The target is a putative cysteine peptidase of the DUF1796 family, from Bacillus. The site of interest spans several helices and loops, mixing aromatic side chains with polar ones and a cluster of lysines and arginines.

Target sequence: MKLADIKRNYHAIFSLGADCYVGFWLNQFKLRPFSGFLDWVRSPSLKDVNQLLNNRFINFLELQYLTFVCYTPEGGHNLILRDNLYNIDFVHDFLATVNTPTSFPQYTERKEKYNRRIQRFLNCTKTSEWILFVRSGGTYEEAAELEKILSSMVKHNFQVLLILDGDIEEIKELDWELKHTCVVQFKMYPVRDYIRNKDACTMLFNGITLTS

The starting design is a 63-residue minibinder: MELSKKAFKEFAEKAEKIKKEFKERGPSKKGGAELMKSVEELSKKYGIAKNETFFTIIIDDDD

Co-folded model of the target and the binder:
């Protein structure tokens, strides 16, 4: 699937990770009117995201699977907590002024927040005529599995945009011969490097629109 | 955390103001440069890492 083939109007657009890069840029182009369940977490394994979706979120962010990893680098303003079932790190959800490595007073409120985001996602998979899923990182096999899982979840139409980091100045389209997945590769800079990322993200999202 | 509770509250209030101002802008080179300048200034004033300041500004809780 080519990049031009995904340039259309969608009724829902979701980040599938792997980090805040995708959610940030979707927001910049007004393609994400609310936070999704993977917008502000680290989800480095598309295999584990596939398992999360395939299990319909069963046991996600349950206290028995939630462990303290470390404090955020360069200041320790948050705890990094890991869901060990799906290998998802919550980097921005648990303030160090409230939570400790052994006690998470914010857990109940955060669990409810993620449950609301998940419920909105699941409702969109049943009702939205066209959905775009956007993810950074993944293998061919993981992308093929994602298409299979999304085909079982999404009632209507969907496309996937898979972004691969590479030392390539211009956007390169990769022909993985996937039915629903467009694969592109370009140099991804840290999300704070707004200026270096803007031109590539503009080329990527230009011609994609959202009608909610 | 080396920041007092009062100073952290002030930081958070200023970050929220910047968040609202930045959200009203579309993607632009000028808007991005102004954001990063605000991140640097706020981080320096309160002794908070630029990464933490940036995410405090950009993360929304609107659900």
């Amino acid at each position: 699937m080519k990049l031009a083939d995904i340039k259309r109007n969608y009724h829902a657009i979701f980040s599938l990770g792997a980090d805040c890069y995708v959610g940030f840029w979707l927001n910049q182009f007004k393609l994400r009117p609310f936070s999704g369940f993977l917008d502000w977490v680290r989800s480095p394994s598309l295999k584990d995201v596939n398992q999360l979706l395939n299990n319909r979120f069963i046991n996600f962010l349950e206290l028995q699977y939630l462990t303290f990893v470390c404090y955020t680098p360069e200041g320790g303003h948050n705890l990094i907590l890991r869901d060990n079932l799906y290998n998802i790190d919550f980097v921005h959800d648990f303030l160090a002024t409230v939570n400790t490595p052994t006690s998470f007073p914010q857990y109940t409120e955060r669990k409810e927040k993620y449950n609301r985001r998940i419920q909105r996602f699941l409702n969109c998979t049943k009702t939205s005529e066209w959905i775009l899923f956007v993810r950074s990182g993944g293998t061919y096999e993981e992308a093929a599995e994602l298409e299979k899982i999304l085909s079982s979840m999404v009632k209507h139409n969907f496309q996937v945009l898979l972004i691969l980091d590479g030392d390539i100045e211009e956007i390169k389209e990769l022909d993985w011969e996937l039915k629903h997945t467009c694969v592109v590769q370009f140099k991804m800079y840290p999300v704070r490097d707004y200026i270096r990322n803007k031109d590539a993200c503009t080329m990527l999202f230009n011609g994609i629109t959202l009608t909610s | 955390m080396e920041l007092s509770k009062k100073a952290f509250k002030e930081f958070a209030e200023k970050a929220e103001k910047i968040k609202k101002e930045f959200k009203e802008r579309g993607p632009s080179k000028k808007g991005g440069a102004e954001l990063m300048k605000s991140v640097e200034e706020l981080s320096k004033k309160y002794g908070i890492a630029k990464n933490e300041t940036f995410f405090t500004i950009i993360i929304d809780d609107d659900d």

All structures and binding outcomes here are computed, not measured.

At the start, the binder's first helix rests F22 against target F24 and Q28. Its third helix sets F54 and F55 against a surface that includes target H92, V191 and R192, and its aspartate tail forms salt bridges with target R32, K113, R116 and R117. Each round alters the best design so far, called the reference, and is judged against it.

Round 1 tries F54Q+I59V, and the result is a large predicted loss. In the reference, F54 in the third helix lies against target F24, V191 and R192, while I59, just past that helix, touches target W40 and H92. Glutamine is polar and valine is shorter than isoleucine, so both changes plausibly remove hydrophobic contact. The variant cannot be placed reliably on the target, and the blame cannot be divided.

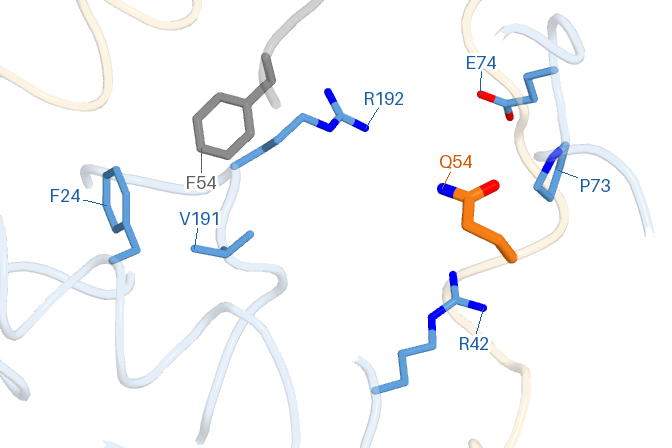
F54Q laid onto the earlier design's pose near target F24, V191 and R192, with the old side chain gray, the new one orange and target residues blue. Only one of the repeated predictions is pictured each time, with dashes for its possible hydrogen bonds; some don't hold up in repeat predictions, and the text doesn't count them.

In round 2, G26N+K50R+I59V is disfavored by the calculation. Loop residue G26 only grazes target Q28 and Y194, as K50 in the third helix does target R192. Again the variant's position is uncertain. I59V appears in both losing variants, which casts suspicion on shortening that side chain, but its companions could also be responsible. The starting design remains the reference.

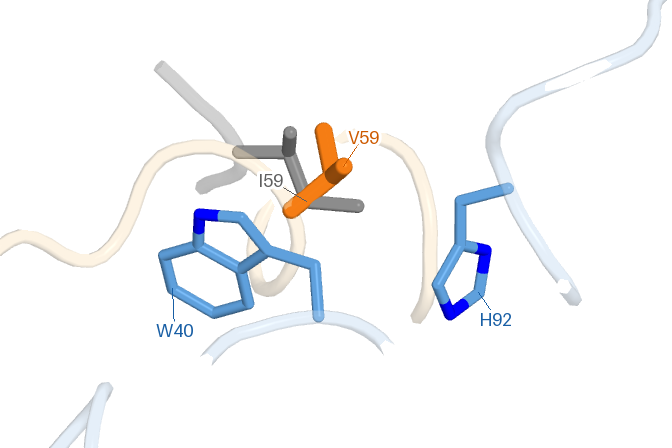
I59V laid onto the earlier design's pose, beside target W40 and H92.

Round 3 makes the single change K23F, and predicted affinity increases greatly. The lysine, near the end of the first helix, offers a backbone hydrogen bond to target K30. Phenylalanine instead settles against target F24, N27 and Q28, while the binder's neighboring E24 takes over the bond to K30. The likely benefit is a second aromatic ring, next to binder F22, covering this target helix. K23F is carried forward.

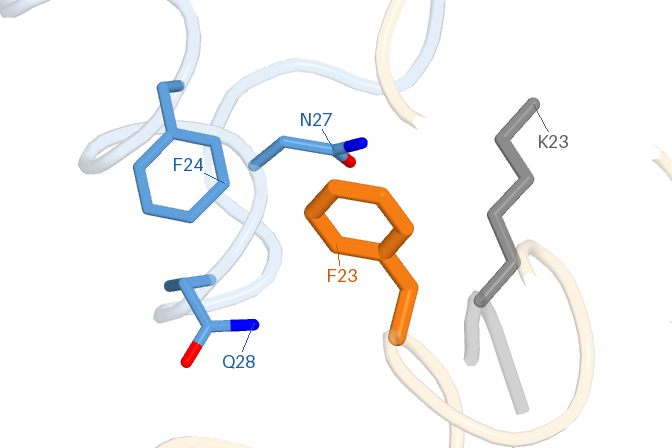
K23F with target F24, N27 and Q28.

With F23N in round 4, predicted binding is reduced. Asparagine hydrogen bonds to target N27 and reclaims the backbone bond to target K30, but gives up the ring's packing against target F24 and Q28. Both lysine and asparagine trail phenylalanine here, suggesting that broad nonpolar contact is worth more than their polar groups. F23 stays.

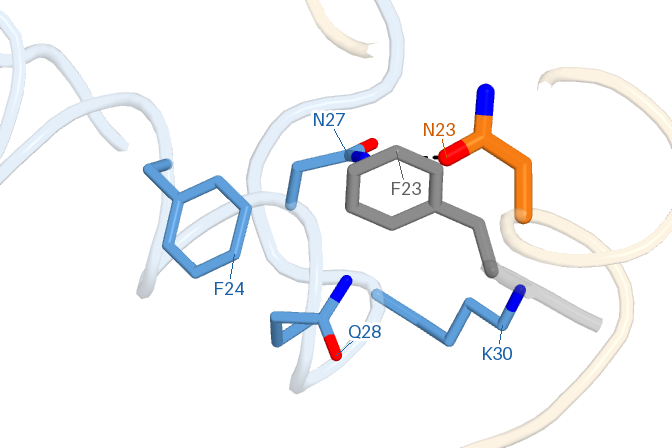
F23N with target F24, N27, Q28 and K30.

Round 5 tests F55Y in the third helix and leaves predicted binding essentially unchanged. Tyrosine keeps the phenylalanine's contacts with target C20 and H92 and also reaches V191. The site seems to have room for the hydroxyl group without rewarding it, and the change is not kept.

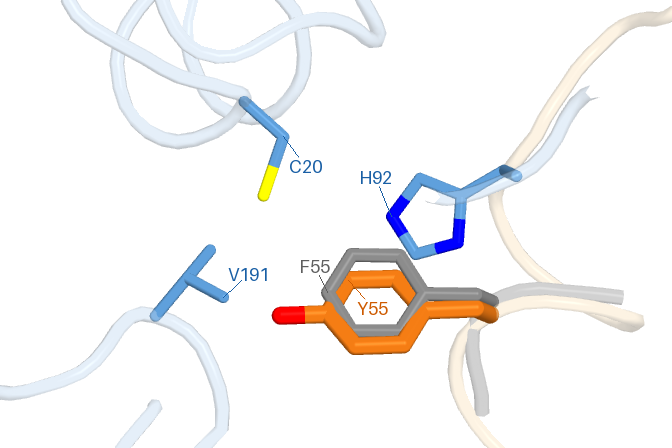
F55Y with target C20, H92 and V191.

Round 6 brings L3I+G32E and a predicted gain. Position 3, in the opening loop, has no lasting contact with the target as either residue. G32, in the second helix, only brushes target Y194, whereas glutamate lies against Y194 and I195 and makes a backbone hydrogen bond to Y194. Nearby, binder S28 loses its own bond to that tyrosine, and binder P27 gains contact with target W25 and Q28.

Filling the space beside a glycine may outweigh the cost of placing a negative charge near target D193. That makes G32E the likelier contributor, though it is not tested alone. Both changes enter the reference.

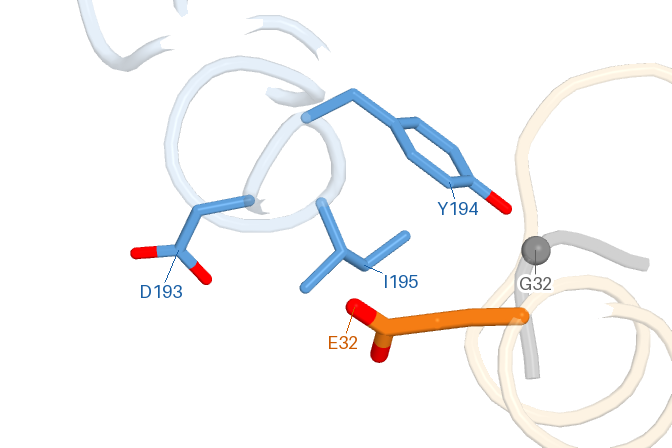
G32E with target D193, Y194 and I195.

Round 7 combines K29E+A49S+N51R, and predicted binding is improved. In the second helix, E29 keeps the lysine's contact with target I195 and adds a salt bridge to target K198, a natural partner for an acid. Loop residue A49 hardly reaches target E74 and G75, but serine hydrogen bonds to the backbone of E74 and makes a backbone hydrogen bond with target H77.

In the third helix, R51 gives up the asparagine's hydrogen bond to target R192, while its longer chain touches target T72 and P73 as well as E74 and R192. Binder E52 also shifts its hydrogen bonding from target T72 and H77 to N78. Any of the three changes could contribute, and all are carried forward.

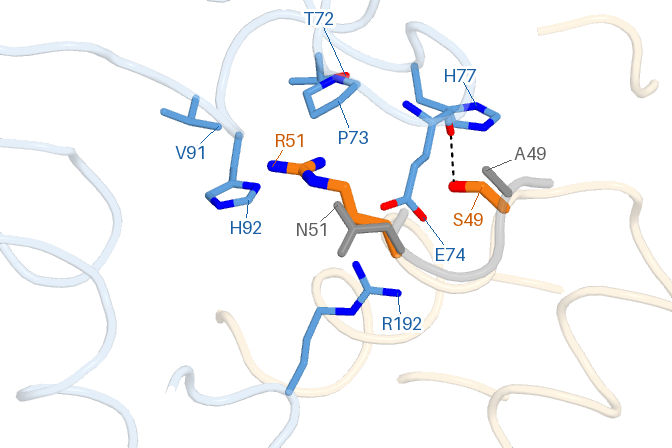
N51R and A49S with target residues including T72, P73, E74, H77 and R192.

Round 8, A7G+F8E+I48V, gives neither a predicted gain nor a loss. A7 and F8 in the first helix have no stable contact with the target, and neither does G7. E8 hydrogen bonds to target H77 and touches L95, but binder M1 loses its contacts with target H77 and T97, so the effects may cancel. At loop position 48, valine meets target H77 as isoleucine does. The reference stands.

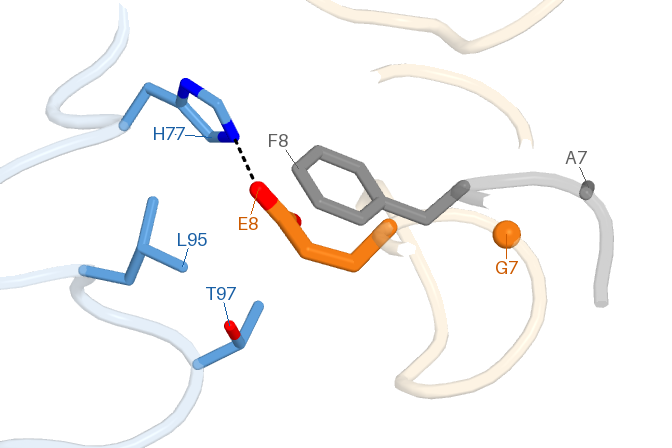
F8E and A7G with target H77, L95 and T97.

Round 9 introduces F22I+F54N, and by the model this variant is far less likely to bind. In the reference, F22 in the first helix touches target F24, Q28 and Y194, and F54 in the third covers target V191 and R192. No trustworthy pose emerges for the variant. Removing aromatic rings from two helices at once probably strips away central packing, though their separate costs are unknown. Both phenylalanines stay.

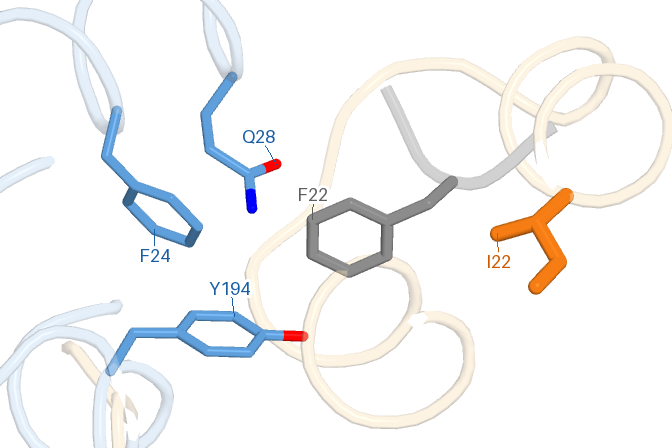
F22I laid onto the earlier design's pose, with target F24, Q28 and Y194.

Round 10 returns to F55Y, now in the updated reference, and the calculation has no real preference. Either ring contacts target H92, V191 and R192. A neutral result in two backgrounds supports the idea that the shared aromatic ring does the work. F55 is retained.

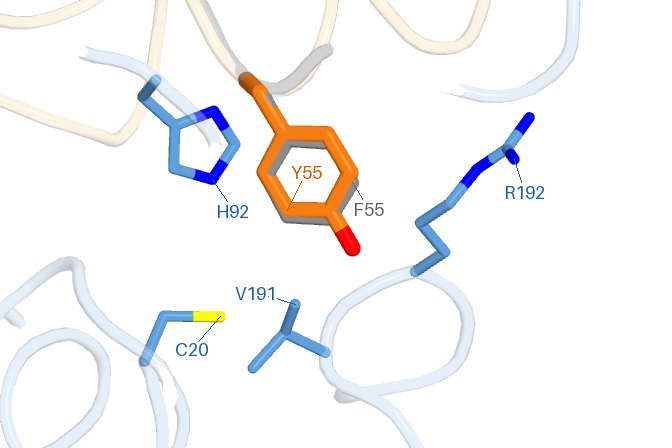
F55Y with target C20, H92, V191 and R192.

In round 11, F8E+I48V leaves predicted affinity about level. E8 again bonds to target H77 while binder M1 lets go of target H77 and T97, and V48 preserves the isoleucine's contact with H77. The outcome matches round 8, so A7G appears to matter little there. Neither change is adopted.

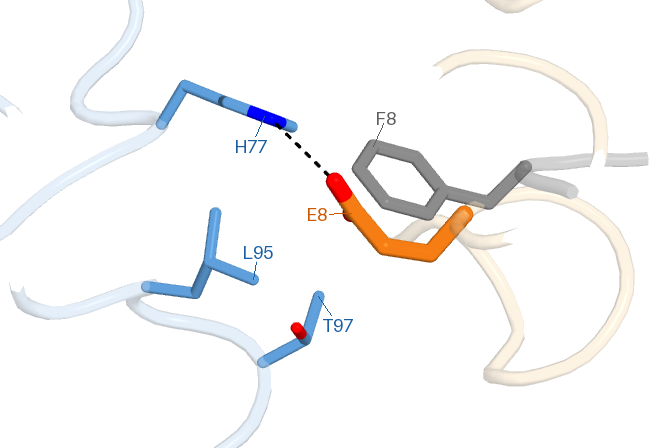
F8E from the paired variant, with target H77, L95 and T97.

Round 12 isolates F8E, and predicted binding is again unchanged. The same exchange appears: the glutamate engages target H77 and L95, which the phenylalanine does not steadily reach, and binder M1 disengages. A new hydrogen bond need not improve a design, perhaps especially when a neighboring contact is lost along the way. F8 stays.

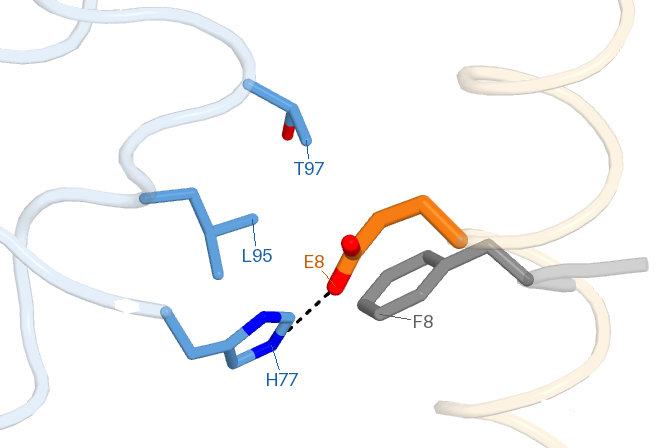
F8E with target H77, L95 and T97.

Round 13 pairs S28D+I48V, which is neither favored nor disfavored by the calculation. Position 28, in the loop before the second helix, only skims target Y194, I195 and K198 as serine or aspartate. The new acid forms no salt bridge with K198, so merely being near an opposite charge seems insufficient. V48 once more holds the contact with target H77, and the reference is unaltered.

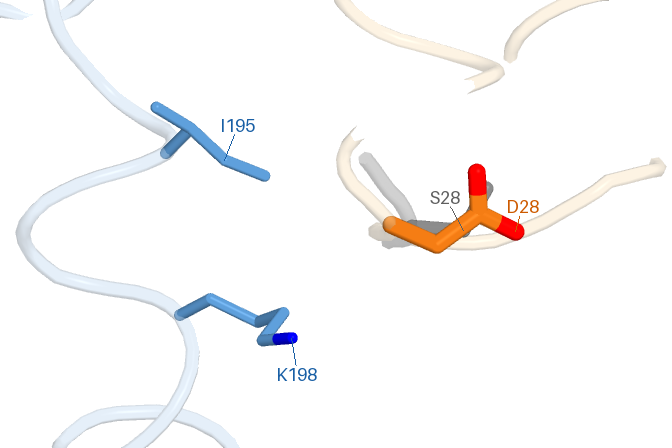
S28D with target I195 and K198.

Round 14 tries F22Y, and predicted affinity decreases sharply. The tyrosine still lies against target F24 and Q28, and even hydrogen bonds to Q28, but the contact with target Y194 is gone. Elsewhere, binder E29 loses its salt bridge to target K198 and binder D60 loses its hold on target W40.

One reading is that this first-helix position fits too snugly for an extra hydroxyl, so the binder shifts to accommodate it. The same swap that is harmless at position 55 is costly here, and it is discarded.

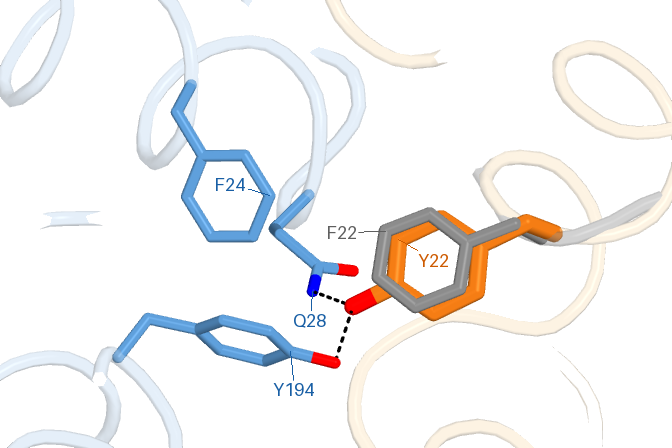
F22Y with target F24, Q28 and Y194.

With E52Y+D63E in round 15, the design is about as likely to bind as before, by the model. In the third helix, Y52 keeps contact with target H77 and trades the glutamate's hydrogen bond to target N78 for contact with L95. At the tail's tip, D63 has a salt bridge to target R116 and backbone bonds with target S35 and R120, while E63 scarcely meets R116. The changes may offset each other, or the tip may matter little; the contacts do not settle it. Neither is kept.

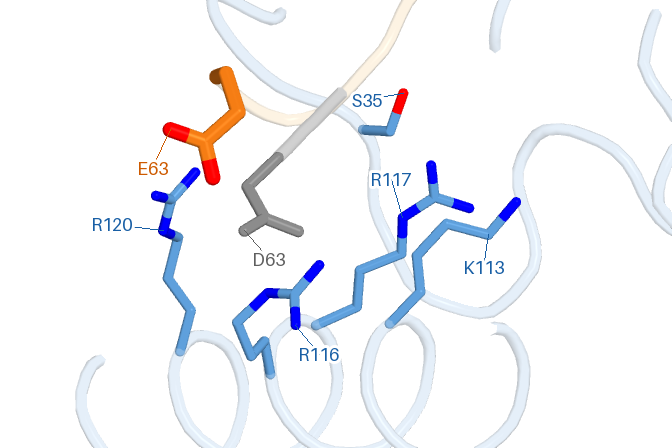
D63E with target S35, K113, R116, R117 and R120.

Round 16 makes the change R25M, with no appreciable effect on predicted binding. Neither side chain at this position, at the end of the first helix, keeps contact with the target, which fits the neutral result. R25 remains.

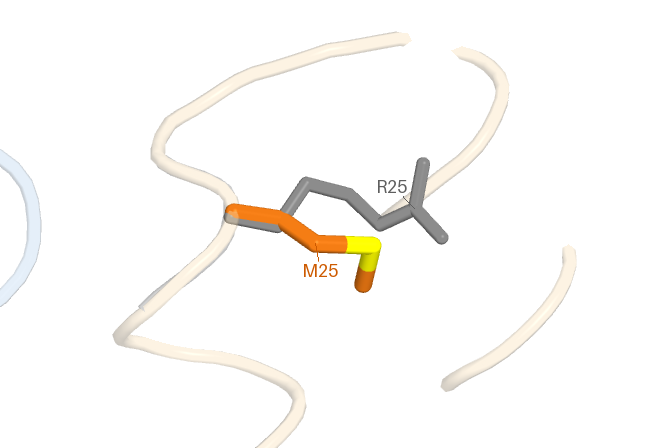
R25M, with no target residue close enough to be drawn.

The best design overall is the reference from round 7, carrying L3I+K23F+K29E+G32E+A49S+N51R. It shows a large predicted gain over the start, and its interface is modelled with confidence.

Its sequence: MEISKKAFKEFAEKAEKIKKEFFERGPSEKGEAELMKSVEELSKKYGISKRETFFTIIIDDDD

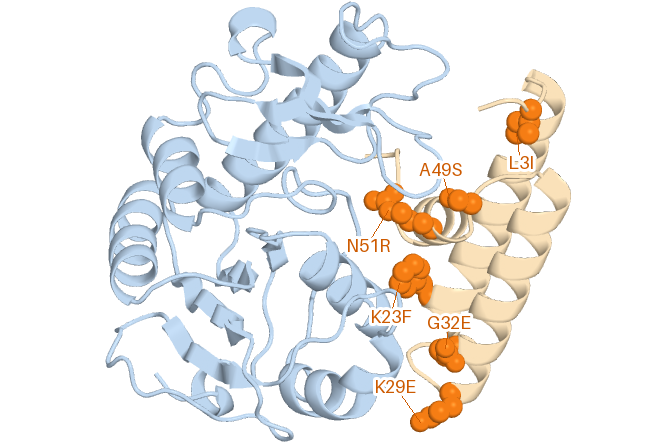
The whole final complex, with the target pale blue, the binder pale orange and the side chains that differ from the start as orange spheres.

Against this target, the predictions most clearly favor phenylalanines at binder positions 22 and 23, covering the surface around target F24 and Q28. They also point to hydrophobic contact from the third helix and the loop after it. Position 55 accepts phenylalanine or tyrosine, and F54 and I59 look worth preserving, although the evidence for those two comes only from combined changes.

Around that core, the favored design has E32 against target Y194 and I195, an acid at 29 facing target K198, and a small hydrogen-bonding residue at 49 with a long arginine at 51 along the target loop around E74. These are supported as groups, not individually. An acidic tail meets the target's basic cluster throughout, while the changes tried at binder positions 7, 8, 25, 28 and 48 make little predicted difference.

The predictions argue against tyrosine at 22, lysine or asparagine at 23, and combinations that make position 54 polar or shorten the hydrophobic side chains at 22 or 59.